# Substitutions in a minibinder against F420-dependent NADP reductase

The target is F420-dependent NADP reductase from Methanosarcinales.

Target sequence: MHHLGYMKIAILGGTGDIGEGFALNWAENHHIRIGSRKADKAEAAAKSYRDAFAGQGMKGNILGFDNRTAAEGADVIILTVPHEHVPGVIDTVRPVLDHQIIISPVVPITKSEYFEYNPPAQGSAAEEILERLPEGTSVVAAYHTIASGRLCSLDPVFRCDVMICGNDRHSKDVVIDLTDEIECLRPLDAGPLAAARTIESLTPMLLNLAMLNDLKDPSIKIL

Starting binder sequence: VKKKTVVVANHYYKRKYEKAKENGEDTSGLEKVLKILEDALKEMPNPDDTVDDVAYAVKQYLP

All structures and effects on binding described here are computed, not measured.

Round 1. The starting binder receives A9V and R15K. Predicted outcome: loss of affinity. In helix 1, V9 keeps alanine's contact with target L154 and adds C152, while K15 retains arginine's salt bridges to target D17 and E20. These local contacts do not explain the loss, though elsewhere binder K4 loses its salt bridge to target E28.

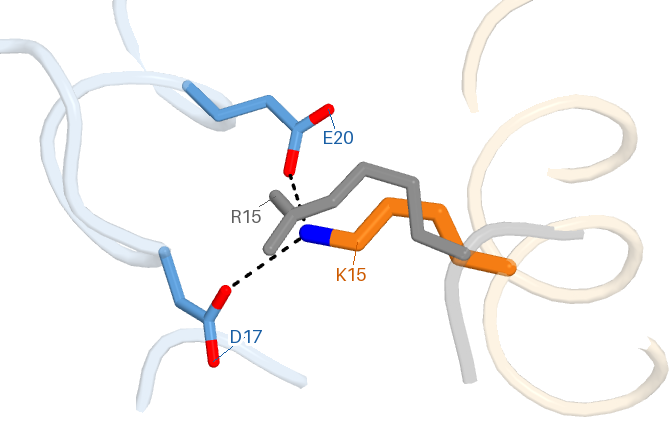
R15K, with the old side chain in gray, the new one in orange and target D17 and E20 in blue. Each close-up shows one of several predicted models, with close polar atoms joined by dashes; the text follows the consensus of the predictions, so the two can differ.

Round 2. K4T with L41S is predicted to weaken binding greatly. Binder K4, in helix 1, pairs with target E28 and hydrogen-bonds to the backbone of N25 and E181. Threonine, probably too short to span these groups, bonds only to E28. In helix 2, S41 trades packing against target Q56 for a hydrogen bond. Binder H11 also loses its hydrogen bonds to the target.

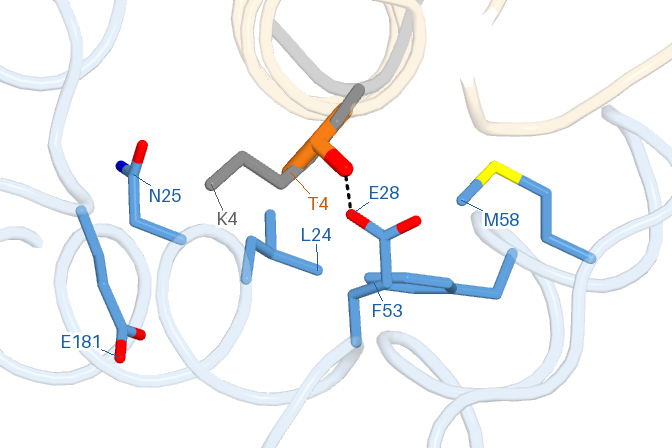
K4T beside target N25, E28 and E181.

Round 3. If the binder undergoes V54L and A55G, its complex with the target is expected to form more readily. In helix 3, L54 rests against target L154, which valine only grazed, while G55 gives up alanine's packing against target L154 and D155. Shifting bulk between these neighbors may seat the helix better, and binder A9 also gains contact with target C152. Both substitutions enter the parent sequence, the best design so far.

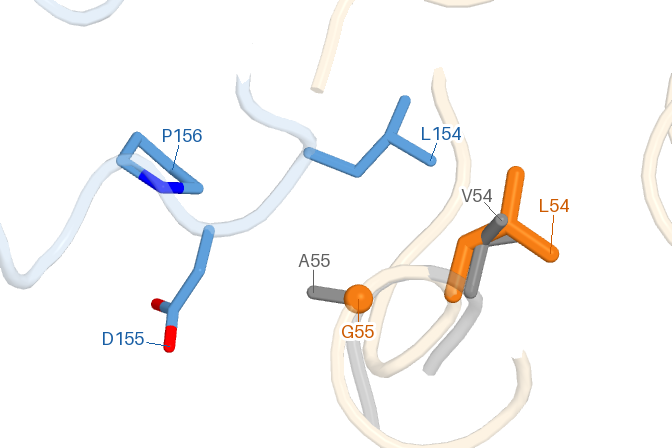
V54L and A55G beside target L154, D155 and P156.

Round 4. The substitutions are Y12L and L54M. Predicted outcome: loss of affinity. Binder Y12, in helix 1, lies against target D17, S148, G149 and C152 and hydrogen-bonds to S148. Leucine keeps only C152 of these, touching E20 and L24 instead. Since M54 still meets target L154, losing the tyrosine ring and hydroxyl is the likelier cause.

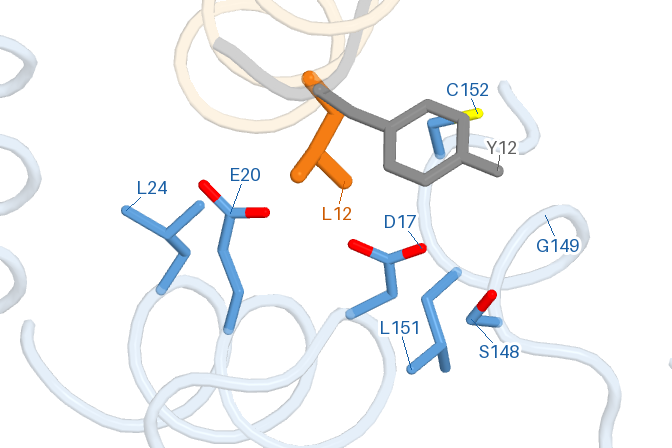
Y12L among target E20, L24, S148, G149 and C152.

Round 5. V8I with K16E weakens predicted binding. In helix 1, I8 adds target N25 to valine's contacts with L24 and C152. E16, however, loses lysine's salt bridge to target D17 and finds no lasting partner. Reversing the charge near this acidic residue may outweigh any added packing.

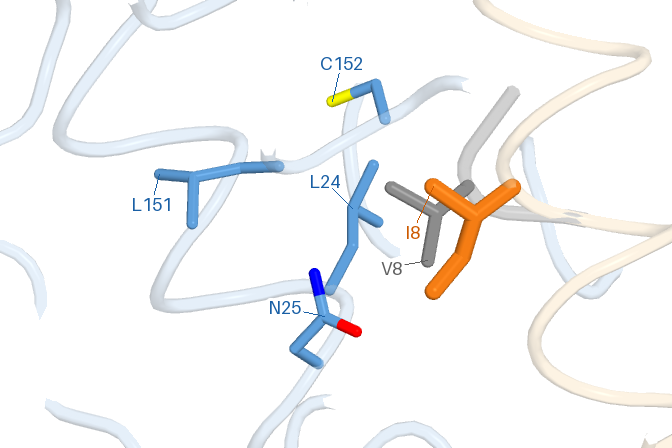
V8I beside target L24, N25 and C152.

Round 6. With V1R and L41P, the complex is expected to form far less readily. In the parent sequence, the N-terminal V1 touches target L154 and P156, and binder L41 touches target Q56. The variant cannot be placed reliably, so its contacts are unknown. Proline may disrupt helix 2, and arginine may suit valine's nonpolar site poorly.

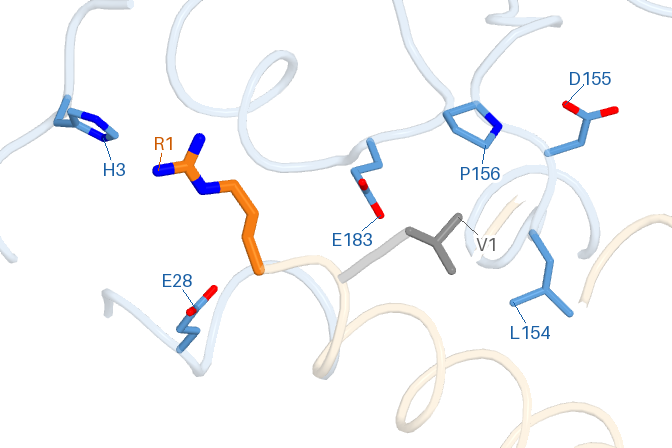
V1R laid onto the pose of the parent sequence, near target L154, P156 and E183.

Round 7. The substitutions are R15E and P63G. Predicted outcome: loss of affinity. Binder R15 forms salt bridges with target D17 and E20, whereas E15 puts a negative charge near both, making repulsion a plausible cause. At the binder's C-terminus, G63 gives up only a glancing contact with target K216.

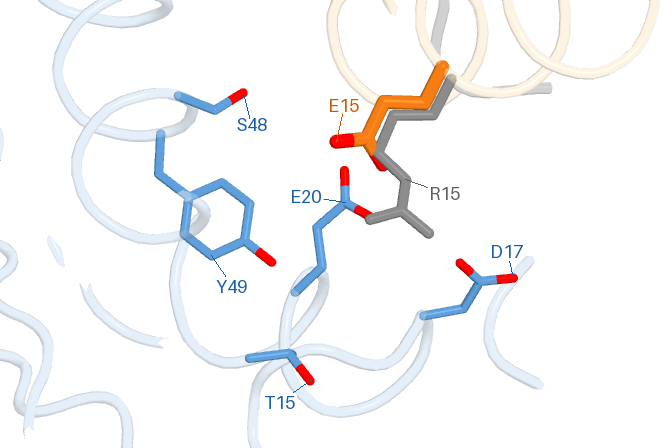
R15E beside target D17 and E20.

Round 8. K3R with P47V is predicted to weaken binding. In helix 1, R3 keeps lysine's hydrogen bond to the backbone of target Q56 but leaves M58. Binder loop residue 47 also leaves target M58 and merely brushes E28. Binder K4 and V7 take up contact with that methionine, apparently without making up the difference.

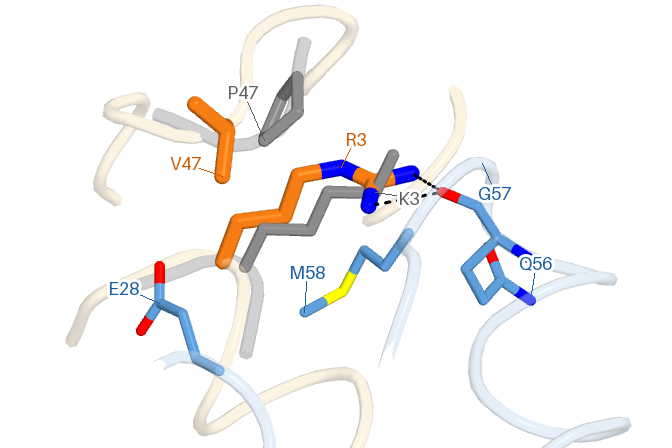
K3R and P47V near target E28, Q56 and M58.

Round 9. If the binder undergoes Y13A and P63I, the complex is predicted to form much less readily. Y13, in helix 1, only skims target C152, as P63 does target K216, and neither replacement holds a contact. Such small changes hardly explain the drop. The effect may be indirect, since binder V1, K4 and A9 all lose contacts.

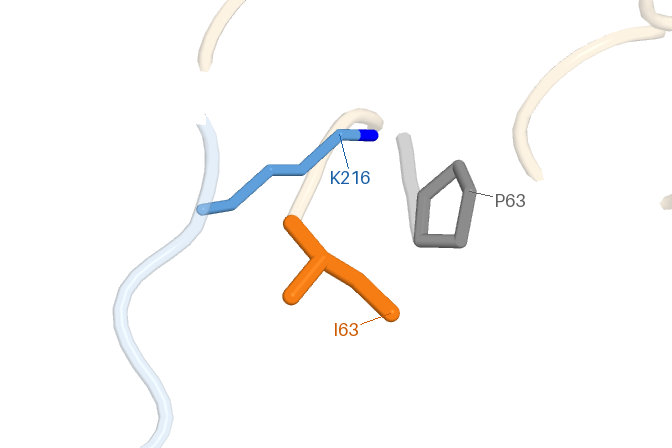
P63I near target K216.

Round 10. The substitutions are K2Q and G55V. Predicted outcome: loss of affinity. Q2, in the N-terminal loop, preserves lysine's packing and backbone hydrogen bond with target E183. V55 presses against target L154 and D155, much as the original alanine did, while binder K4 loses its salt bridge to target E28. Bulk at position 55 may shift how the binder sits.

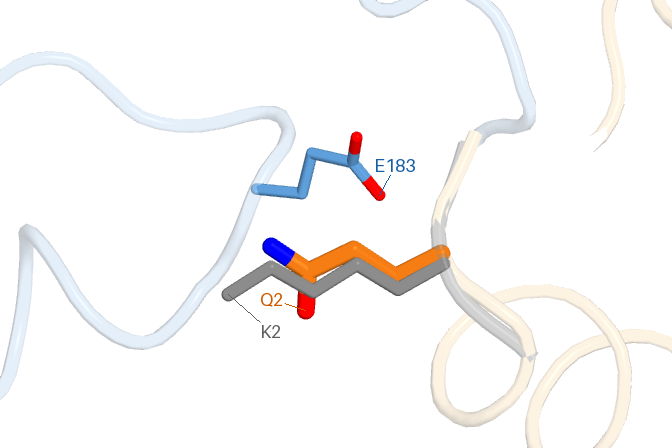
K2Q beside target E183.

Round 11. V8I with H11F is predicted to strengthen binding. In helix 1, F11 gives up histidine's hydrogen bonds to target E20 and S48 but lies against both, along with L24, Y49 and A52. I8 again reaches target N25. Larger nonpolar side chains plausibly fill this partly hydrophobic surface better, although neither substitution is tested alone. Both join the parent sequence.

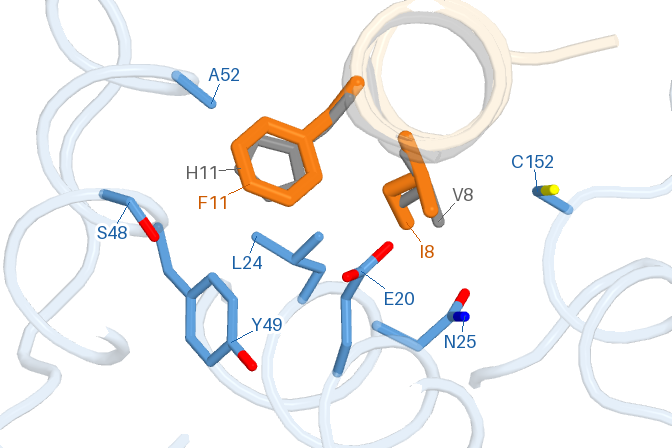
V8I and H11F among target E20, L24, N25, Y49 and A52.

Round 12. With K2R and D48N, the complex is expected to form about as readily as before. R2 keeps lysine's contacts with target E183 and adds a salt bridge to E28, while binder loop residue 48 makes no lasting contact in either form. Lost packing at binder V1 and K4 may offset the new bridge. The parent sequence is retained.

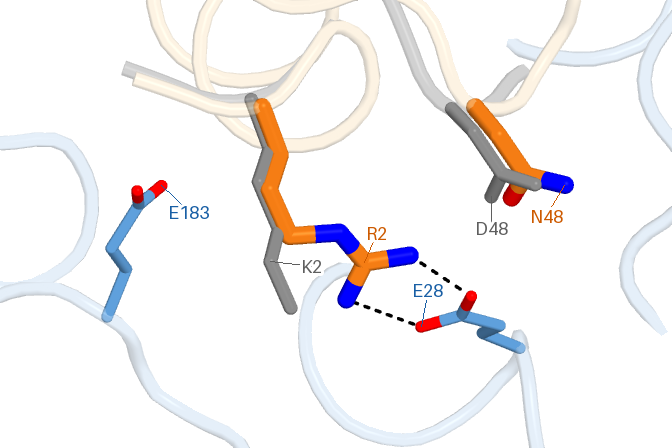
K2R and D48N, shown with target E28 and E183.

Round 13. K2R is now paired with E18K. Predicted outcome: loss of affinity. R2 again bridges to target E28, and binder residue 18, in helix 1, has no stable target partner before or after. Comparison with round 12 suggests an indirect effect of the accompanying substitution. Here binder V1 loses target L154 as well as P156.

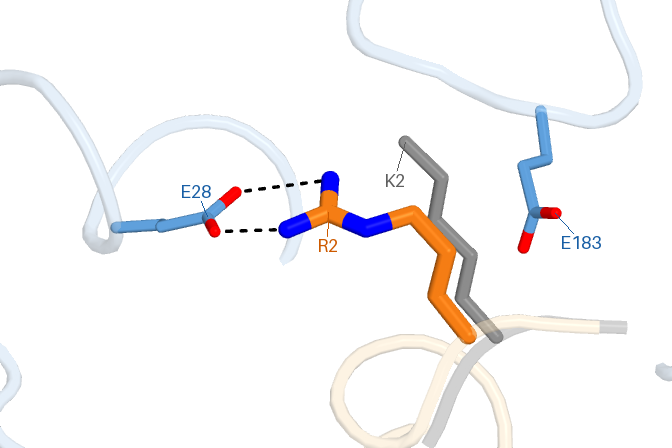
K2R beside target E28 and E183.

Round 14. A9E with F11I sharply weakens predicted binding. E9 keeps alanine's contacts and hydrogen-bonds to the backbone of target S153, but sets a charge against nonpolar C152 and L154. I11 gains target F53 while losing the ring's contacts with E20 and S48, and binder K16 loses its bridge to target D17. Partial burial of a charge, loss of the flat ring, or both could be responsible.

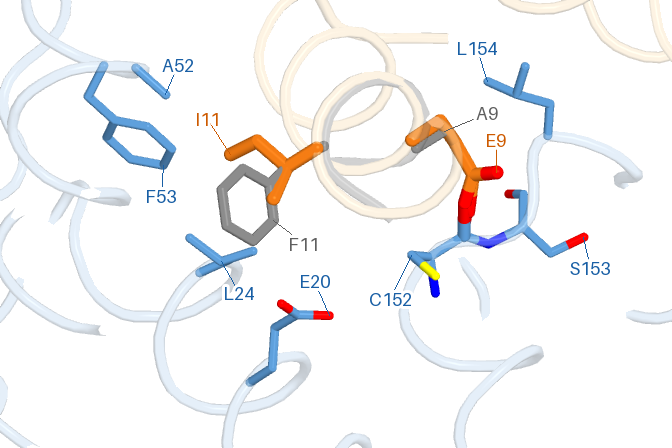
A9E and F11I among target E20, L24, F53, C152, S153 and L154.

Round 15. If the binder undergoes V7Y and P63F, the complex is expected to form far less readily. In helix 1, Y7 keeps valine's contacts with target F53 and Q56, adds A52, and hydrogen-bonds to the backbone of A52 and F53. F63, like proline, only grazes target K216. The contacts leave the loss unexplained, though tyrosine may be too bulky here.

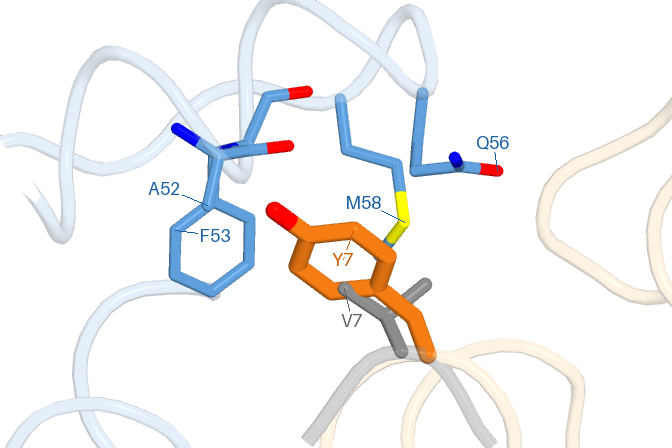
V7Y beside target A52, F53 and Q56.

Round 16. The substitutions are V1A and Y12W. Predicted outcome: a large loss of affinity. A1 loses most of valine's contact with target L154 and P156, and nearby binder K2, K4 and T5 also lose packing. W12 retains tyrosine's contacts and adds target D17. A loosened N-terminus is one explanation, but the larger ring may also contribute.

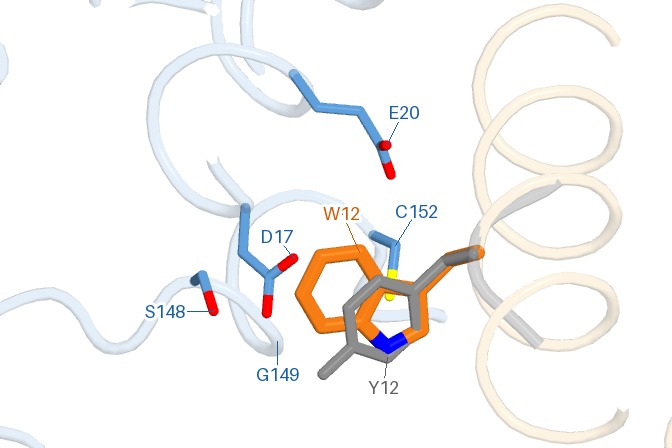
Y12W beside target D17, S148, G149 and C152.

Round 17. Y12Q with L54R is predicted to weaken binding. Q12 hydrogen-bonds to target E20 but leaves S148, G149 and C152, while R54, like leucine in this parent sequence, only brushes target L154. Binder R15 loses its bridge to target D17, and binder D48 and D53 approach the like charges of target E28 and D155, respectively. The new hydrogen bond seems a poor exchange for these changes.

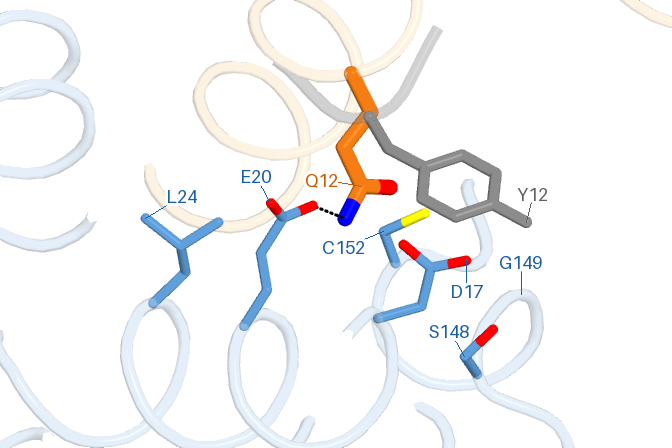
Y12Q among target E20, S148, G149 and C152.

The best design overall comes from round 11. It carries V8I, H11F, V54L and A55G, has a confidently modelled interface, and is predicted to bind more strongly than the starting binder.

Final binder sequence: VKKKTVVIANFYYKRKYEKAKENGEDTSGLEKVLKILEDALKEMPNPDDTVDDLGYAVKQYLP

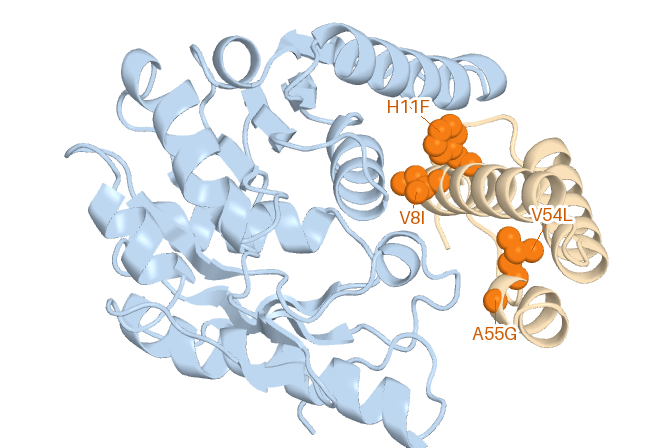
The final complex, with the target in pale blue, the binder in pale orange and the side chains that differ from the start as orange spheres.

The predictions favor an interface carried by binder helix 1, with a nonpolar center and positive charges at either end. In the center, they favor a compact valine at position 7 against target F53, isoleucine at 8 and phenylalanine at 11 around target L24, a small alanine at 9, and tyrosine at 12 over target S148, G149 and C152. At the ends, long basic side chains fit: binder K4 reaches target E28 and nearby backbone, while binder R15 and K16 meet the target's acidic D17 and E20 patch. Around target L154, the preferred arrangement is binder V1 and V58 together with the L54 and G55 pair.

Because the substitutions come in pairs, cautions about single positions are inferences. The predictions argue against acidic residues at binder positions 9, 15 and 16, shorter side chains at 1 and 4, removal of the rings at 11, 12 and 13, added bulk at 7 and 55, and proline in helix 2. They favor preserving the central packing and its flanking salt bridges over simply adding polar contacts.